# Mutational analysis of a minibinder against a RelE toxin

The target is the addiction module toxin RelE from the DPANN group, and the sequence used may represent a single domain. The binding site spans a helix near its C terminus, a strand and neighbouring loops.

Target sequence: MPIYEVYTTREFDEDFNKLDNSEKLRVRKIIMQLSLRGDEIGKPLSGLSFFREKKFEGKRLYFLVYKDIFIILAIAIGNKKVQQATINRILIDLSEYQQYVFNIFNKKD

Starting 84-residue minibinder: LEAELRRMTAEELTATFEGGIATLERVIAASKEPATSTRLKENRFTLAQLKITYEDFQKAPNDPAPAVLKRLAILLEGVREAQQ

This is the structural model for those sequences.
């Protein structure tokens, strides 16, 4: 019984497609965990409870939790070397991600 | 309004967020026009997300960022207009 609906961005899909088969399996498991208890998965970033990362195989899956509407948006996958740059880029685009997620939510109604 | 928000305690600000959300919920429930209802739902969602950001900043030793309070003032103005 999933609590969250998990959506992906184009960037996430591109990052995912570059992964090897073992890494893809790990990401699919993470996505299932996010759908079940996403607000409890991973570690918060930049002092924000809703912007989180989950580590796997030396890489990080970045996601935003929209608890109010029960949606999670998977944003990107990256290695440790690009962690800070990725975090900074996502922080800059937060309002755009929020608008995107609301449009998804509103379409379901 | 922003100057008033800057003078509020954490408890007063939390109550302000909650009051604005509750007001929007009532106005949404009374709304009969789909475009208006969608806009109000988006404003409620935005206000709810801003409240989470405010609460996260409250855990830090600093005051909420001025940008948070400026956004709150704009959203509350929209709430007051929606009650008309």
């Amino acid at each position: 019984m999933p609590i969250y609906e998990v959506y992906t961005t184009r960037e996430f899909d591109e990052d995912f497609n570059k992964l090897d088969n073992s890494e893809k399996l790990r990401v699919r498991k993470i996505i299932m965990q996010l759908s079940l208890r996403g607000d409890e998965i991973g570690k918060p970033l930049s002092g924000l409870s809703f912007f989180r990362e989950k580590k796997f195989e030396g890489k990080r899956l970045y996601f935003l939790v929209y608890k109010d509407i029960f949606i999670i948006l998977a944003i990107a996958i990256g290695n440790k070397k690009v962690q800070q740059a990725t975090i900074n880029r996502i922080l800059i685009d937060l309002s755009e991600y929020q608008q995107y997620v609301f449009n998804i939510f509103n379409k379901k109604d | 309004l922003e100057a008033e928000l800057r003078r509020m305690t954490a408890e007063e600000l939390t109550a302000t967020f909650e009051g604005g959300i509750a007001t929007l919920e009532r106005v949404i429930a009374a709304s009969k026009e789909p475009a208006t209802s969608t806009r109000l739902k988006e404003n409620r969602f935005t206000l709810a997300q801003l409240k989470i950001t405010y609460e996260d900043f409250q855990k830090a030793p600093n005051d909420p960022a001025p940008a948070v309070l400026k956004r709150l003032a704009i959203l509350l103005e929209g709430v007051r207009e929606a009650q008309q």

The starting binder docks through helix 3. Its Phe45 lies against target Tyr66, Ile69, Gln98 and Phe102, its Arg44 forms a salt bridge with target Asp68, and its Asp56 hydrogen-bonds to target Ser49.

All structures and binding outcomes here are computed, and none are measured. Each mutant is made from, and compared with, the best design so far, termed the template.

## 1. Thr16→Ile, Lys41→Arg, Ile52→Arg

This mutant is predicted to bind far less strongly than the template, here the starting design. In the template, Lys41 rests on target Phe102, Ile52 grazes target Ser49 and Phe50, and Thr16, on helix 2, has no stable contact. The mutant cannot be placed reliably. A long, charged side chain at position 52 may fit poorly, but its effect is not isolated.

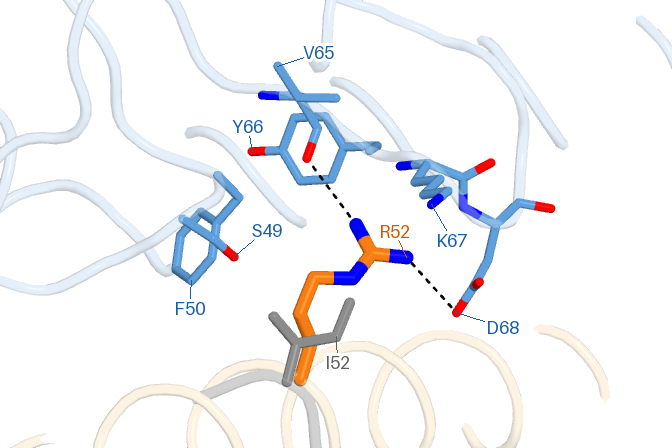
Ile52→Arg near target Ser49 and Phe50, with the old side chain gray, the new one orange and target residues blue. Only one of the repeated predictions is pictured each time, with dashes for its possible hydrogen bonds; the description keeps to bonds found in a majority of the models.

## 2. Glu42→Asn, Gln49→His, Thr53→Met

Next to the template, this mutant binds much worse in the prediction. Before mutation, Glu42 contacts target Phe102, Gln49 meets target Tyr66 and Gln98, and Thr53 brushes target Leu48 and Phe50. No dependable binding mode emerges afterwards. The rigid histidine ring or longer methionine could disturb how helix 3 sits.

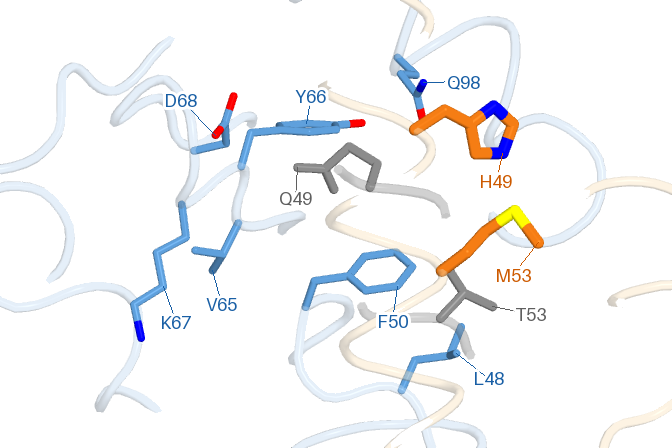
Gln49→His and Thr53→Met, overlaid on the template pose, near target Leu48, Phe50 and Tyr66.

## 3. Glu42→Arg, Gln49→Met

The computed verdict on this pair is strongly detrimental. Arginine reverses the charge beside target Phe102, while methionine removes the amide beside target Tyr66 and Gln98. Either change could matter, but the modelled complex is too uncertain to show new contacts.

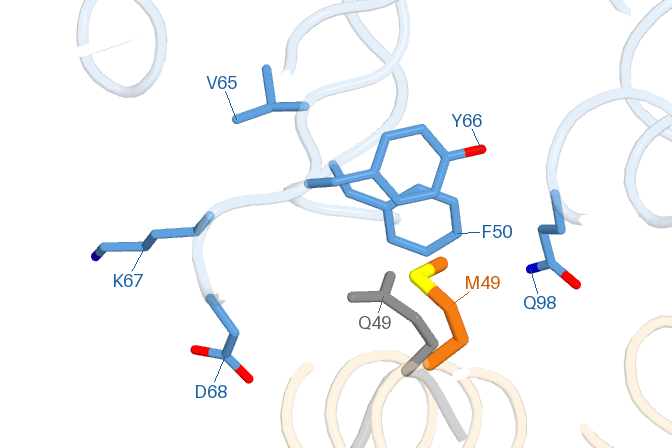
Gln49→Met with target Phe50, Tyr66 and Gln98.

## 4. Phe45→His, Ile52→Ala, Phe57→Met

As modelled, this mutant looks like a far worse binder than the template. Histidine puts a smaller, polar ring where Phe45 meets a largely hydrophobic target patch. Alanine shortens position 52, and methionine replaces the ring resting on target Leu48. Reduced nonpolar packing is a plausible cause, although the mutant's placement is unresolved.

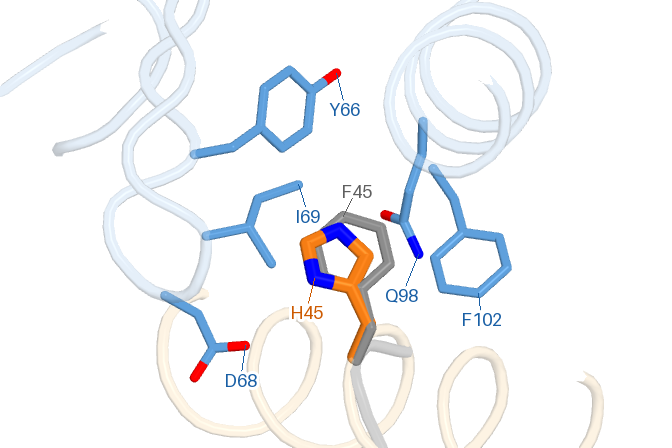
Phe45→His, overlaid on the template pose, among target Tyr66, Ile69, Gln98 and Phe102.

## 5. Lys41→Ser, Glu42→Ile, Ile52→Val

Predicted binding strength is much lower than for the template. Binder Lys41 and Glu42 both lean on target Phe102, probably using the methylene groups behind their charged tips. Short serine and branched isoleucine may not reproduce that fit, and valine also trims position 52. No reliable pose is available to test this reading.

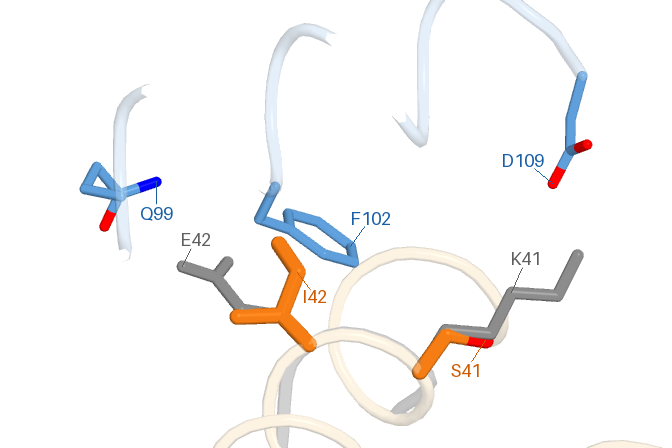
Lys41→Ser and Glu42→Ile, overlaid on the template pose, near target Gln99 and Phe102.

## 6. Phe45→Gln, Asp56→Thr, Phe57→Leu

This combination counts as a large loss for predicted binding. It removes the rings facing the target's Tyr66 patch and Leu48, along with the carboxylate that hydrogen-bonds to the backbone and side chain of target Ser49. Weakening separate anchors together may explain why no clear docking arrangement is found. The starting design remains the template.

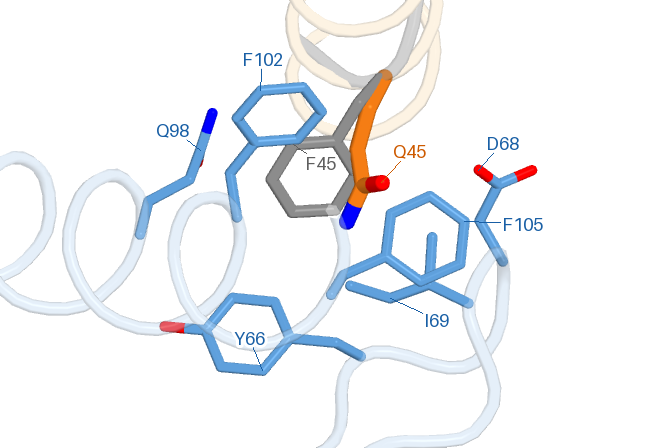
Phe45→Gln, overlaid on the template pose, with target Tyr66, Ile69 and Phe102.

## 7. Glu42→Tyr, Arg71→Gln

The prediction suggests that this mutant binds more strongly than the template. Tyr42 keeps glutamate's contact with target Phe102, adds packing against Gln99 and hydrogen-bonds to Gln98, although binder Gln49 loses its own contact with Gln98. Position 71, on helix 4, has no persistent contact before or after. The ring and hydroxyl of tyrosine offer a plausible explanation, but neither mutation is tested alone. Both are carried forward.

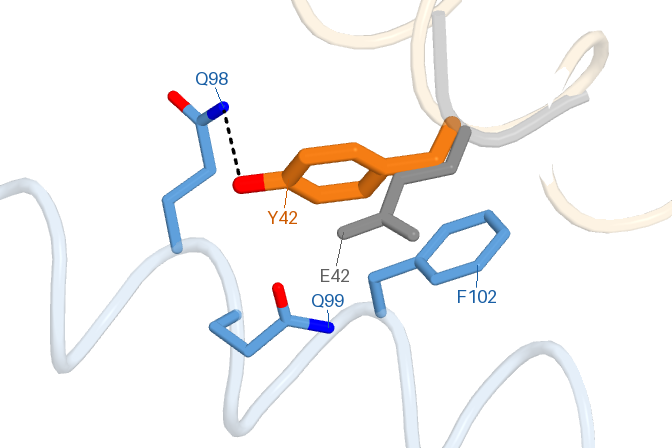
Glu42→Tyr with target Gln98, Gln99 and Phe102.

## 8. Tyr42→Arg, Phe45→Tyr

Relative to the new template, modelled binding is far worse. Arginine replaces the ring that engages target Gln98, Gln99 and Phe102, and Tyr45 brings a hydroxyl to the patch around target Tyr66 and Ile69. Burying that hydroxyl without a partner could be costly, though the mutant's geometry is uncertain.

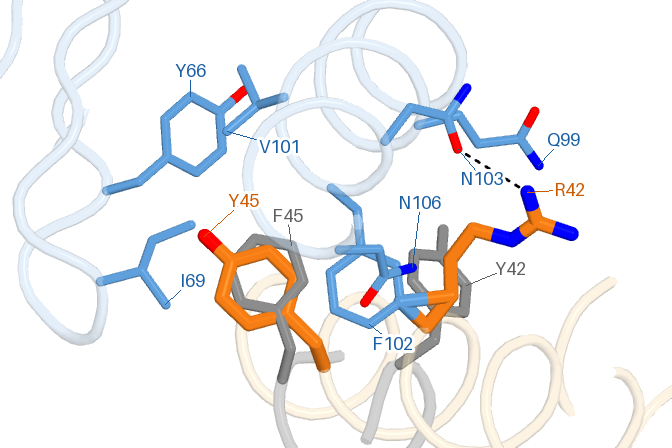
Tyr42→Arg and Phe45→Tyr with target Tyr66, Ile69, Gln99 and Phe102.

## 9. Ala48→Gly, Ile52→Leu

These mutations are predicted to be highly detrimental. In the template, Ala48 touches target Asp68, and Ile52 only skims target Ser49 and Phe50. The mutant has no well-defined placement, which such modest contacts do not readily explain. Glycine may destabilize helix 3 as well as removing a methyl group.

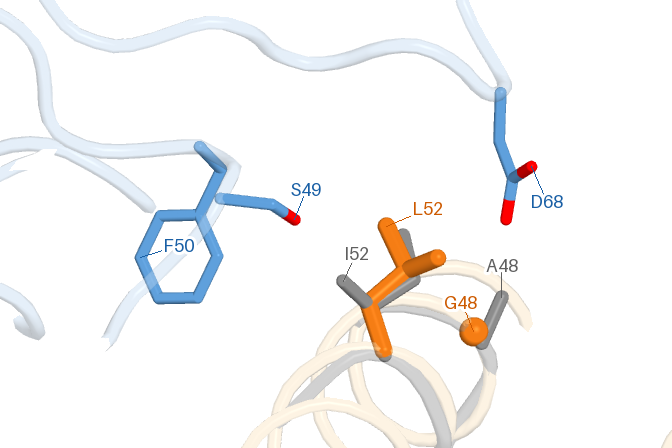
Ala48→Gly and Ile52→Leu with target Ser49, Phe50 and Asp68.

## 10. Phe45→Ile, Gln49→Leu

In the computation, this mutant appears a much poorer binder than the template. Both original residues contact target Tyr66, and no trustworthy pose is obtained with their replacements. Since both new side chains are hydrophobic, this surface probably requires a particular shape as well as nonpolar character.

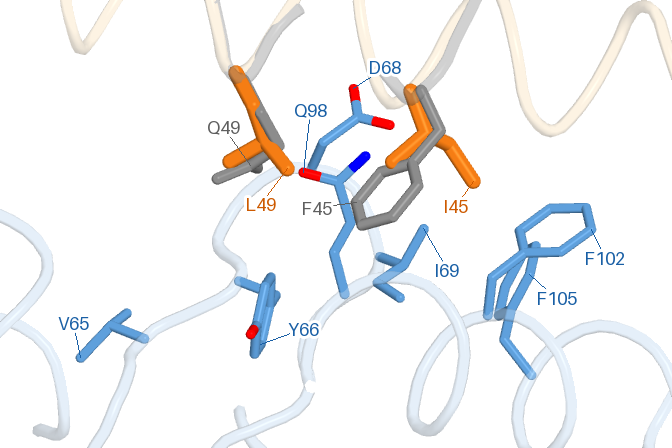
Phe45→Ile and Gln49→Leu, overlaid on the template pose, near target Tyr66, Ile69 and Phe102.

## 11. Phe45→Ser, Gln49→Asn

Expected affinity falls far below that of the template. Serine lacks the ring that spans target Tyr66, Ile69 and Phe102, while asparagine keeps an amide but has less reach toward Tyr66. The patch may be left poorly covered, although the new contacts cannot be assigned.

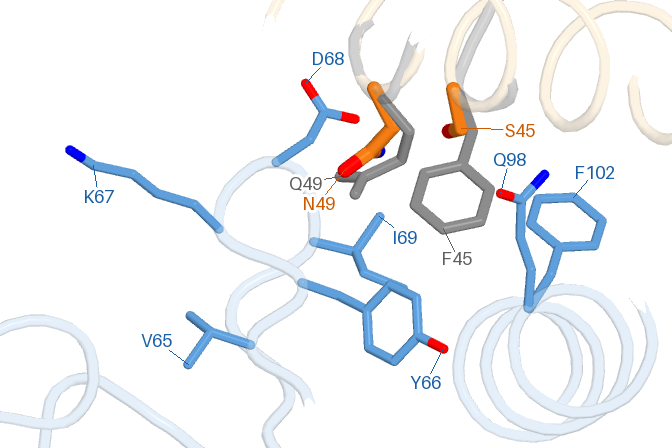
Phe45→Ser and Gln49→Asn, overlaid on the template pose, near target Tyr66, Ile69 and Phe102.

## 12. Thr14→Ile, Tyr42→Glu, Arg44→Glu

This set amounts to a large gain in predicted binding. Restored Glu42 retains only the contact with target Phe102, Glu44 gives up the salt bridge to target Asp68, and position 14, on helix 2, still has no stable contact.

The binder also shifts. Its Thr38 now packs against and hydrogen-bonds to target Asn106, and its Lys41 reaches target Phe105. Binder Phe45 and Thr46 lose their contacts with target Gln98, and binder Phe57 leaves target Leu48. The charge reversal near Asp68 might promote this repositioning, or Ile14 might alter the binder's internal packing, but their effects cannot be separated. All three mutations enter the template.

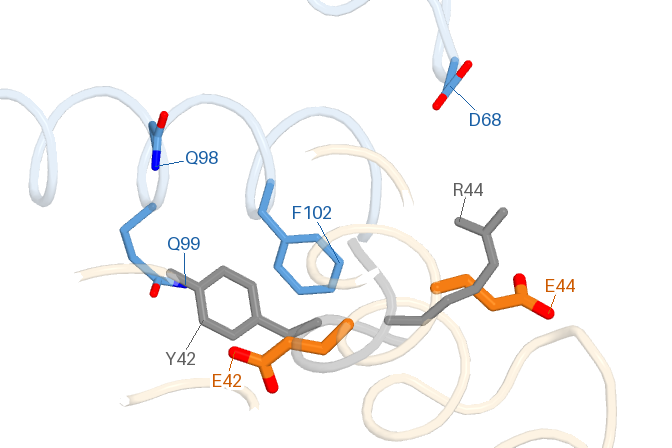
Tyr42→Glu and Arg44→Glu with target Asp68, Gln98, Gln99 and Phe102.

## 13. Gln49→Met, Gln71→Arg

This mutant is expected to bind far more weakly than the updated template. There, Gln49 contacts target Tyr66, while Gln71 now lies against target Phe50 and hydrogen-bonds to target Gln98. The mutant yields no convincing pose. Arginine is accommodated in the starting design, where position 71 has no stable contact, but may be too long once that position joins the interface.

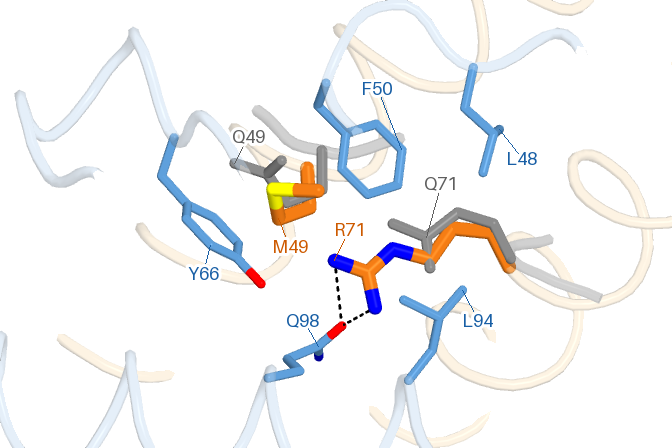
Gln49→Met and Gln71→Arg with target Phe50, Tyr66 and Gln98.

## 14. Ala67→Glu, Val68→Ala

Compared with the template, this helix 4 mutant has much worse computed binding. Glu67 keeps alanine's contacts with target Ser46, Leu48 and Leu91, but Ala68 scarcely reaches Leu48, against which valine packs. The penalty may reflect this thinner packing, a charge placed beside the leucines, or both.

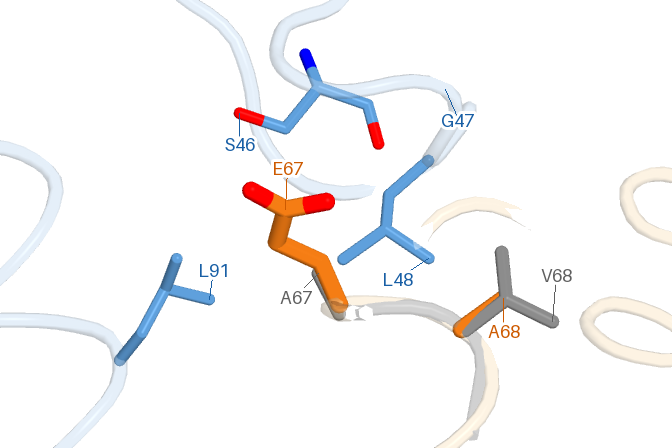
Ala67→Glu and Val68→Ala with target Ser46, Leu48 and Leu91.

## 15. Phe45→Tyr, Ile52→Val, Asp56→Ala

The predicted effect is severely detrimental. Tyrosine again adds a hydroxyl at the hydrophobic patch, valine shortens a residue now touching target Lys67, and alanine cannot make aspartate's hydrogen bonds to target Ser49. Each could contribute, and the resulting complex is poorly defined.

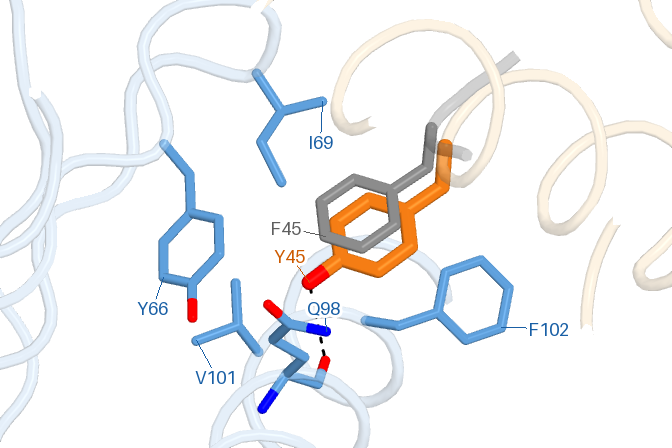
Phe45→Tyr with target Tyr66, Ile69, Val101 and Phe102.

## 16. Gln49→Phe, Ile74→Met

This mutant is modelled as a far weaker binder than the template. Phe49 keeps the contact with target Tyr66 and adds Phe50, while binder Phe45 gains target Val101. On helix 4, however, Met74 retains target Ser95 but loses Leu94. Binder Ala67 also loses target Ser46, and binder Lys70 loses target Leu91 and Ile92. The added packing along helix 3 apparently fails to offset a looser helix 4.

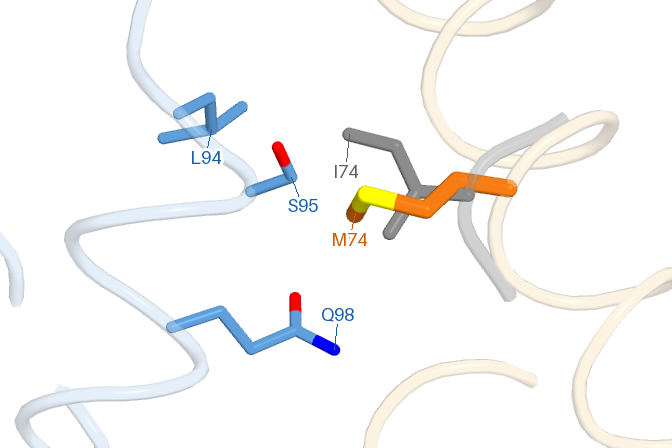
Ile74→Met with target Leu94, Ser95 and Gln98.

## 17. Thr38→Val, Gln71→Arg

Computed binding strength is much lower than for the template. Binder Thr38 contacts target Phe102 and Asn106, and valine matches its shape but lacks a hydroxyl for hydrogen bonding to Asn106. Arginine again replaces the amide bonded to target Gln98. Loss of these polar interactions is a reasonable explanation, though no reliable pose confirms it.

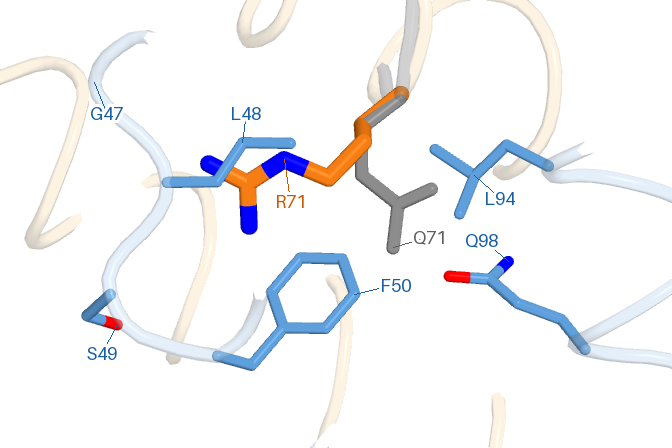
Gln71→Arg, overlaid on the template pose, near target Phe50, Leu94 and Gln98.

## Resulting design and target preferences

The best design is mutant 12, predicted to bind far better than the starting design and with a confidently modelled interface. Its net mutations are Thr14→Ile, Arg44→Glu and Arg71→Gln.

Final sequence: LEAELRRMTAEELIATFEGGIATLERVIAASKEPATSTRLKENEFTLAQLKITYEDFQKAPNDPAPAVLKQLAILLEGVREAQQ

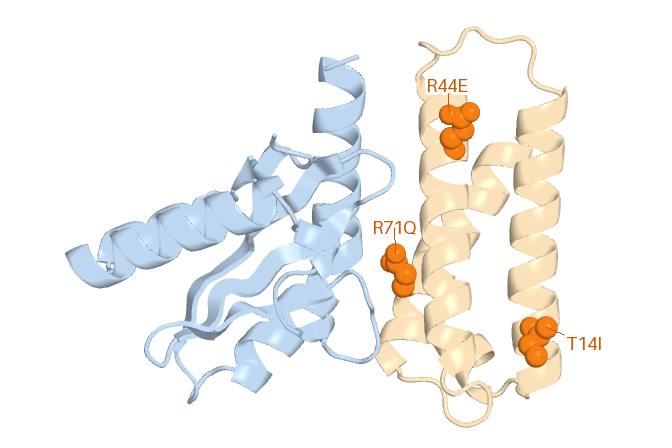
The final complex, with the target pale blue, the binder pale orange and side chains that differ from the start as orange spheres.

Because every mutant combines mutations, preferences at single positions are inferred. On binder helix 3, the predictions favor phenylalanine at 45 against target Tyr66, Ile69 and Phe102, with glutamine at 49 beside Tyr66. Small Ala48 and branched Ile52 meet target Asp68 and Lys67, respectively. Hydrogen bonds secure both ends of this face, from Thr38 and Lys41 to target Asn106 and from Asp56 to target Ser49. Position 42 accommodates glutamate or tyrosine against target Phe102, and the salt bridge from position 44 is dispensable.

On helix 4, the predictions favor compact, nonpolar Ala67 and Val68 against target Leu48, the long Lys70 side chain along target Leu91 and Ile92, an amide at 71 for target Gln98, and isoleucine at 74 against target Leu94. They disfavor combinations that replace binder Phe45, Gln49 or Ile52, strip the hydrogen-bonding groups at 38 or 56, put glycine at 48, or add bulk to helix 3 while giving up the packing of helix 4.